Student: The target is the molybdopterin synthase sulfur carrier subunit from Acidobacteriota: MKVNVLFFGATADLVGSRAFETSLPETSVAADVISLLRAKYPNLRDRKLLVAVNEQYVGENTRLSNGDQLAVFTPVSGG

The starting design is a 93-residue minibinder: SDDEMLLATLASIREFAAELYGKKSSAFQKMSSVTKNAKKGKMTPRDAAIAVAVVKSLVKDEKDPEIKRQVKWLKNLLMRLLKKAGLLPENAQ

Folding the sequences together gives this model.
Amino acid sequence: MKVNVLFFGATADLVGSRAFETSLPETSVAADVISLLRAKYPNLRDRKLLVAVNEQYVGENTRLSNGDQLAVFTPVSGG
Amino acid sequence: SDDEMLLATLASIREFAAELYGKKSSAFQKMSSVTKNAKKGKMTPRDAAIAVAVVKSLVKDEKDPEIKRQVKWLKNLLMRLLKKAGLLPENAQ
């Protein structure tokens, strides 16, 4: 299946892109996308990541479907 | 956590306001205030109404179709987060 990942604000700056499309096994969950992004983008490796799927904040075990749009955020730090 | 996602969403909207209206705009300054209150765990229904008004203005005024779609995506996420937090009625549009 194919999914689209959106990056906003500071997260987009860390990855150097606003969007990323990837293919995944049909049994993939949101956590699998998080793992793939940490492998692809070193600046994400040591950060907590938050995921929203199809405009909704969801848990990492949420099953994905073909054509899903995800947004991945880093938490806002205090400073 | 819901608070972390809400704060990340607000910060993203604030950055879109900076890009479209500038960092001296009323929209950016209002989002800066709302984001500060959210960081302190003190976001009010008035702050929620302000954030919703700003993101709706961004959707309306943005001329780049891809950015407009992304801001609309953020608007829908924000609306759901605010309803879950009890800061908007469930039937808000």

How does it sit on the target?

Tutor: Mainly through helices 1 and 4. The binder's M5, A8, F16, W73, L74 and L77 cover a largely hydrophobic strand surface that includes the target's F8, A52 and F73. Around it, binder E4 and E19 form salt bridges with target K48 and R18, respectively. All structures and outcomes here are computed, with nothing measured in an assay. Each trial builds on the best design so far, the baseline.

Student: Should L74E/N76G be considered a downgrade from the baseline?

Tutor: Yes, a predicted downgrade. On helix 4, E74 still meets the target's F8 and F73, but puts a charge against their rings. G76 loses asparagine's hydrogen bond to target E55 and may loosen the helix. Either replacement could be responsible.

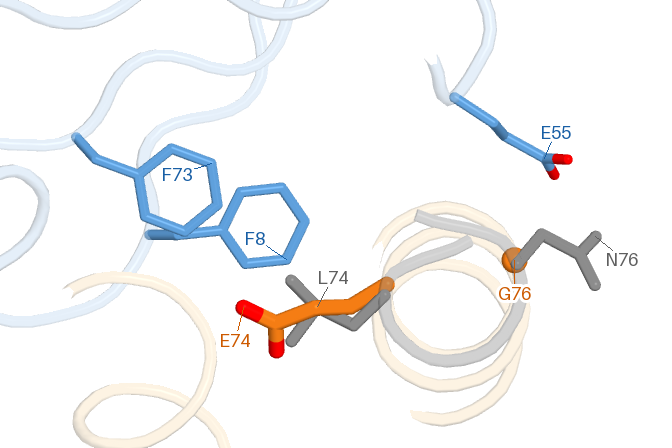
L74E/N76G beside target F8, E55 and F73, with old side chains gray, new ones orange and target residues blue. Dashes in these pictures mark polar contacts in a single prediction; only those that persist from model to model count as bonds in the text.

Student: Is binding increased, decreased or unchanged with T9S/E15A?

Tutor: Predicted to be unchanged, so the baseline stays. On helix 1, serine only grazes target F73, as threonine does, while alanine gives up most of the contact with target G9. Neither original side chain seems essential.

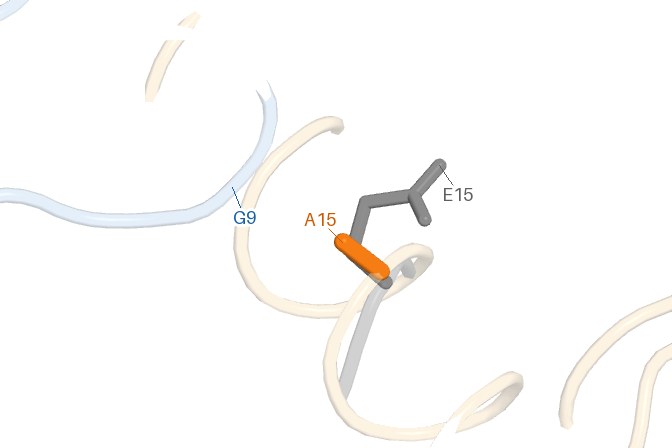
E15A beside target G9.

Student: Tell me whether L74K affects binding.

Tutor: It seems to: predicted binding weakens sharply. Leucine rests against the target's F8 and F73, whereas the lysine variant cannot be placed reliably. Burying a charge there is probably costly.

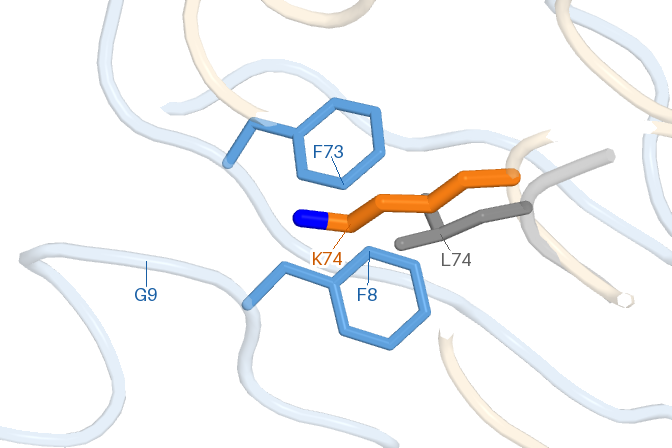
L74K with target F8, G9 and F73.

Student: Is R80W/L81Y a downgrade?

Tutor: Yes, a large one in the prediction. Both new rings on helix 4 reach target Y57, but arginine's hydrogen bond to the backbone of target E55 disappears. That loss or the added bulk may outweigh the new packing.

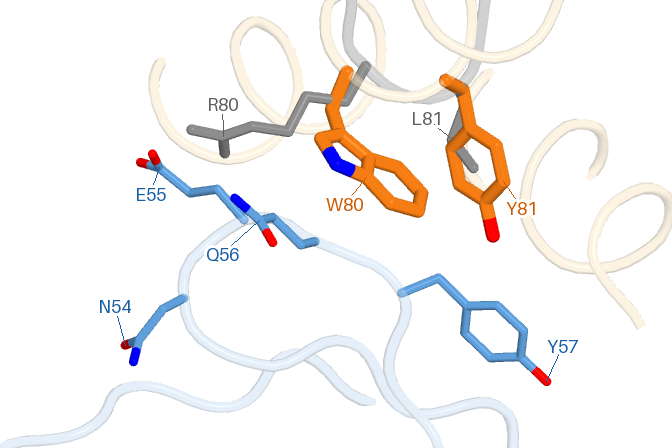
R80W/L81Y near target E55, Q56 and Y57.

Student: How would you classify the effect of M5Y/L77T on binding?

Tutor: Greatly decreased, as modelled. On helix 1, Y5 gains a hydrogen bond to the backbone of target V51 but loses methionine's contact with target F73. On helix 4, the smaller T77 surrenders leucine's packing against target A52, E55, Q56 and F73. Both plausibly erode the hydrophobic core of the interface.

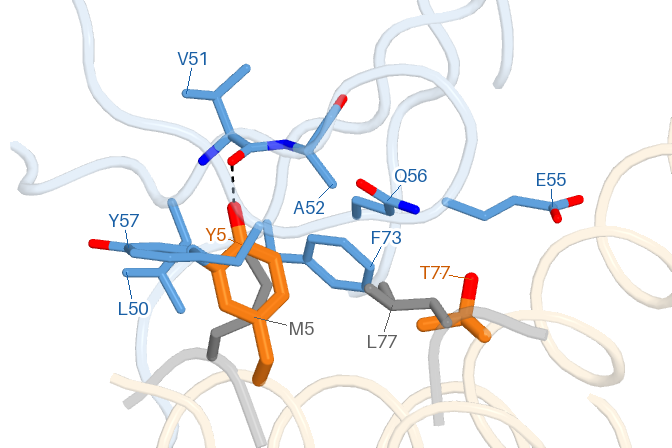
M5Y/L77T among target V51, A52, E55, Y57 and F73.

Student: Does L74R affect binding?

Tutor: Apparently so: computed binding is much weaker. No dependable arrangement emerges to compare with leucine's contacts at target F8 and F73. Together with glutamate and lysine, this suggests the site resists either charge.

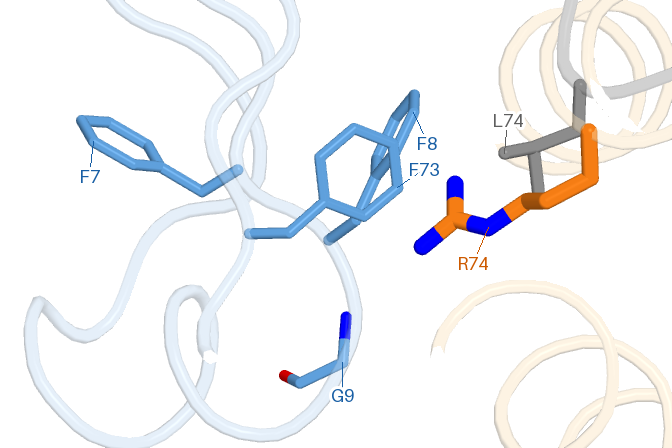
L74R with target F7, F8, G9 and F73.

Student: Would L74F/R80L count as a downgrade?

Tutor: Yes, a severe predicted downgrade. The variant's placement is uncertain, so contacts cannot explain it. Phenylalanine might crowd target F8 and F73, and leucine cannot supply arginine's hydrogen bond to target E55, but the effects are not separated.

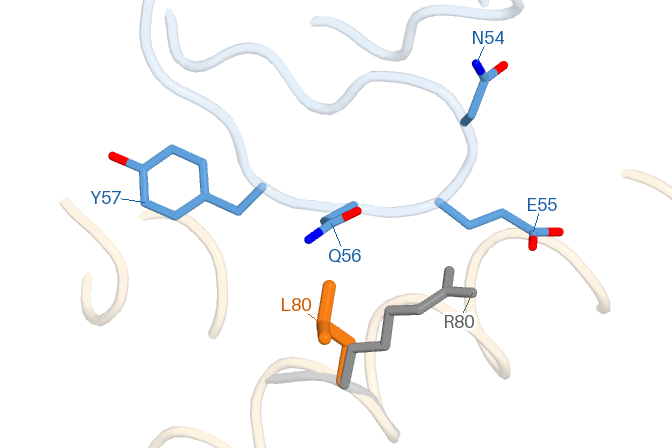
R80L, with the variant laid onto the baseline's pose, near target E55, Q56 and Y57.

Student: Classify binding with W73F: increased, decreased or unchanged?

Tutor: Increased, by prediction, and this becomes the baseline. The binder's new F73, on helix 4, keeps tryptophan's contacts with target L6, F8, A52, N54, E55, Q69 and A71, while losing the contact with L70 and the hydrogen bond to Q69. Binder Q70 also gains contact with target R18. The smaller ring may settle more comfortably, though the contacts alone don't explain the gain.

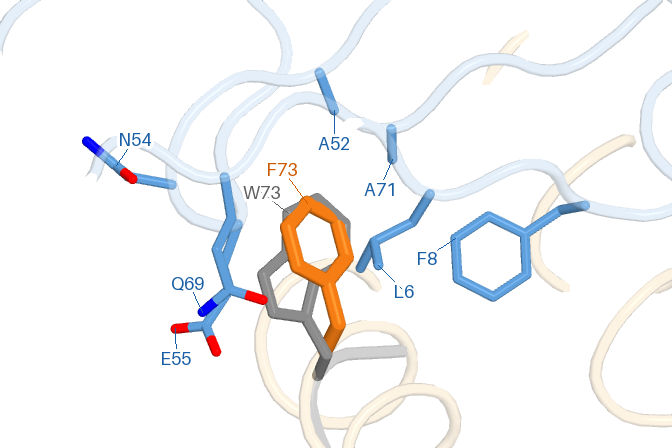
W73F among target L6, F8, A52, Q69 and A71.

Student: Tell me whether P65G affects binding.

Tutor: It doesn't appear to in the prediction, and it isn't kept. Neither residue at this helix 4 position makes lasting contact with the target.

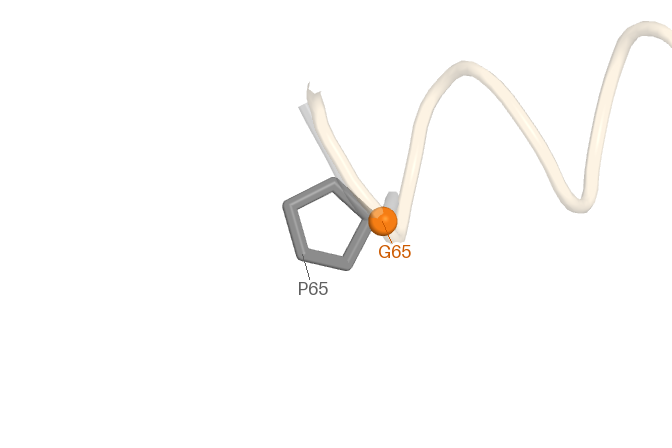
P65G, with no target residue close enough to draw.

Student: Is T9V a downgrade from the baseline?

Tutor: No, essentially a lateral move as computed, so the baseline keeps T9. Valine swaps a hydroxyl for a methyl and sits more snugly against target F73, but binder M5 loses contact with target A52, perhaps offsetting that.

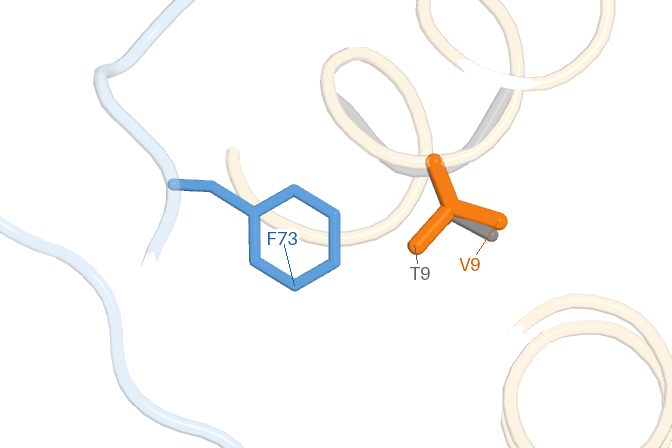
T9V beside target F73.

Student: How do you classify binding with E4R/E15N?

Tutor: Strongly decreased, the prediction says. On helix 1, E4's salt bridge with target K48 gives way to neighboring positive charges, and its packing against target L50 goes. Position 15 only brushes target G9 either way, so the charge reversal is the likelier cause.

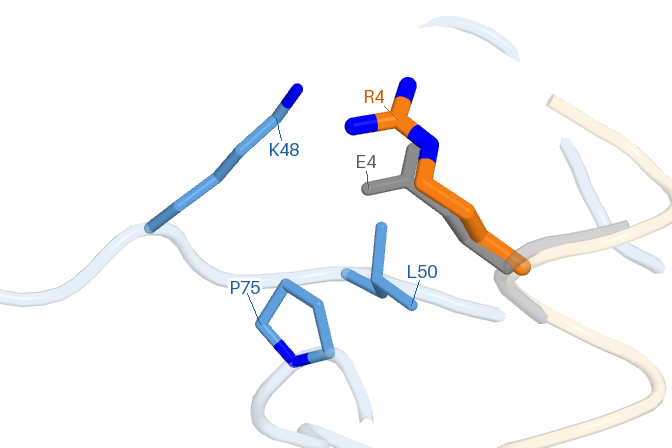
E4R near target K48, L50 and P75.

Student: Does R80M change how the binder binds?

Tutor: It seems to: modelled binding weakens. Methionine lies against target Q56 and Y57, but arginine's hydrogen bond to the backbone of target E55 vanishes, as does binder N76's bond to that residue. Extra packing apparently cannot replace these polar links.

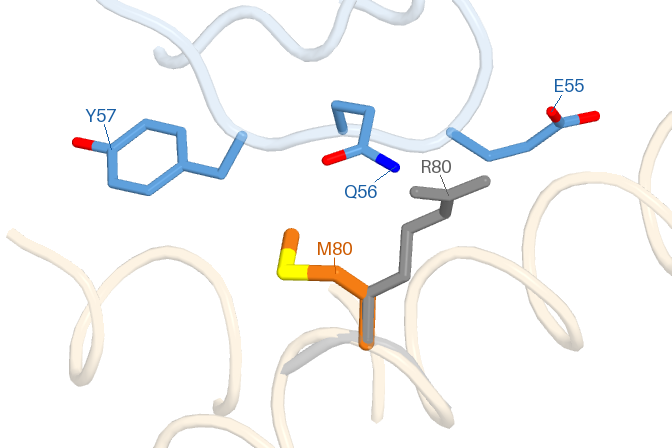
R80M beside target E55, Q56 and Y57.

Student: Should we consider M5Y/Q70D a downgrade?

Tutor: Yes, it is expected to be one. Y5 keeps target L50 and Y57 but loses methionine's reach to V51, A52 and F73. On helix 4, the shorter D70 retains target F8 but loses both packing and a backbone hydrogen bond at target R18. Either loss could matter.

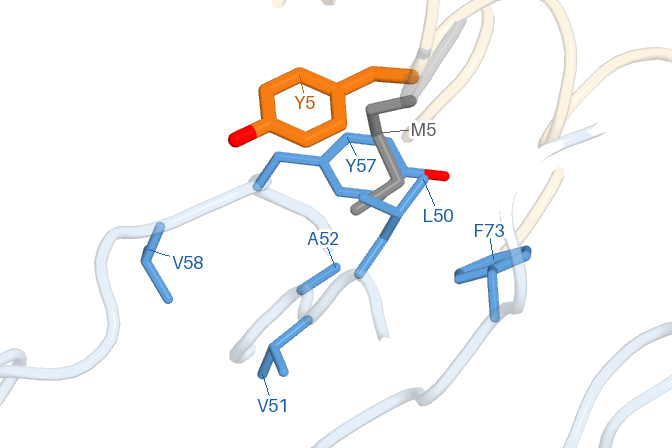
M5Y among target L50, V51, A52, Y57 and F73.

Student: Is binding increased, decreased or unchanged with E15K/I67M?

Tutor: Unchanged, as predicted, and neither is carried forward. K15 gains a salt bridge with target D13 and a hydrogen bond to the backbone of target G9, while M67 on helix 4 newly reaches target R18. These loop contacts may be too exposed to water to add much.

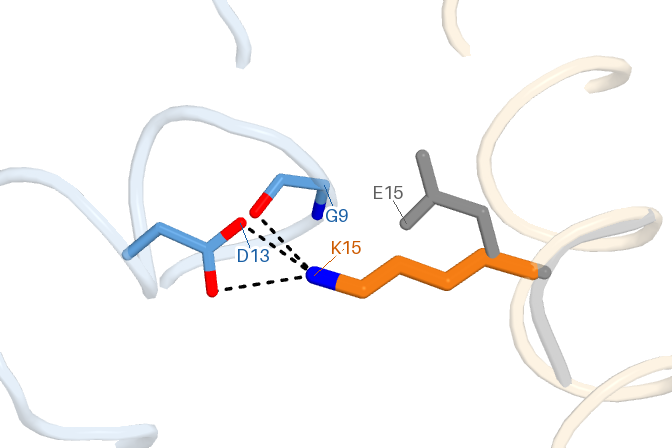
E15K with target G9 and D13.

Student: Tell me whether T9V/Q70M affects binding.

Tutor: It seems to: predicted binding improves, and both join the baseline. M70 gives up glutamine's hydrogen bond to the backbone of target R18, but keeps packing against F8 and R18 and adds L6. V9 again meets target F73. Since T9V alone makes little difference, methionine's fit to this nonpolar patch probably drives the gain, though the two may cooperate.

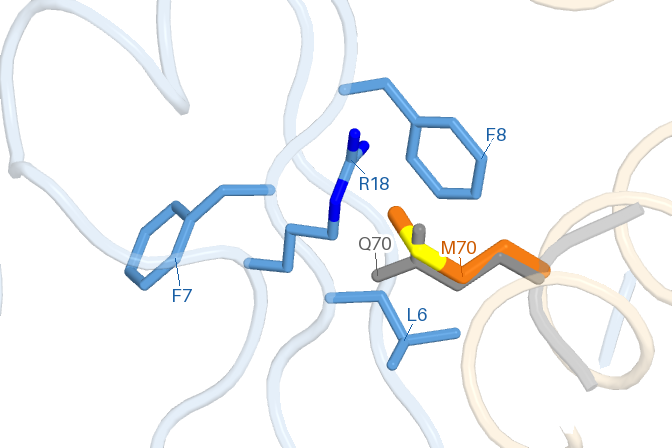
Q70M beside target L6, F7, F8 and R18.

Student: Is D2A/R69K a downgrade?

Tutor: No, a lateral move by prediction, so the baseline stands. On helix 1, A2 rests against target Y57, which aspartate only skims. On helix 4, lysine, like arginine, hardly reaches target L6 and Q69.

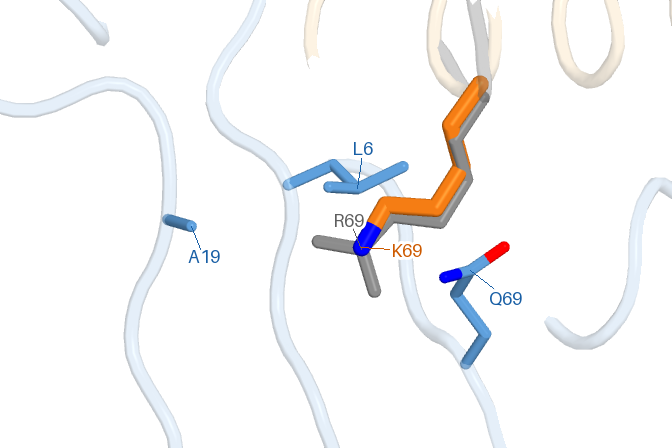
R69K near target L6, A19 and Q69.

Student: Which design is best overall?

Tutor: The one carrying T9V/Q70M/W73F, predicted to bind better than the start and with a confidently modelled interface: SDDEMLLAVLASIREFAAELYGKKSSAFQKMSSVTKNAKKGKMTPRDAAIAVAVVKSLVKDEKDPEIKRMVKFLKNLLMRLLKKAGLLPENAQ

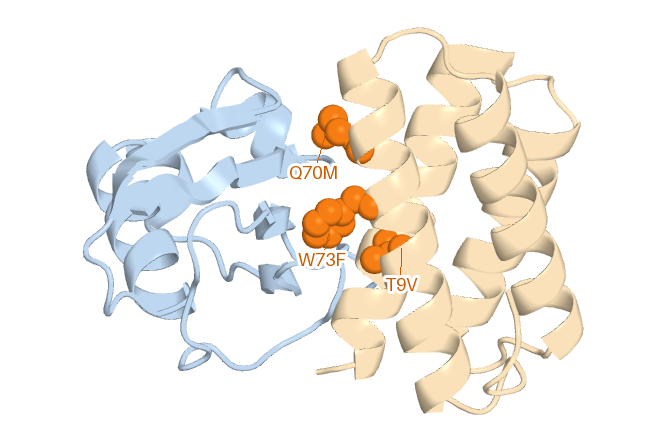
The whole final complex, with the target pale blue, the binder pale orange and the T9V/Q70M/W73F side chains as orange spheres.

Student: What does this target want from a binder?

Tutor: The predictions favor well-fitted hydrophobic side chains over its strands: the binder's flexible M5 and M70, phenylalanine rather than tryptophan at 73, and leucines at 74 and 77. Around that core, they favor an acidic residue at binder position 4 facing target K48, and hydrogen bond donors, N76 and R80, facing target E55. Binder positions 2, 9, 15, 65, 67 and 69 look more forgiving.

They argue most directly against charge at binder position 74 and against trading R80 for a hydrophobic residue. Positive charge at 4, tyrosine at 5 and threonine at 77 also look unfavorable, although that evidence comes only from paired replacements.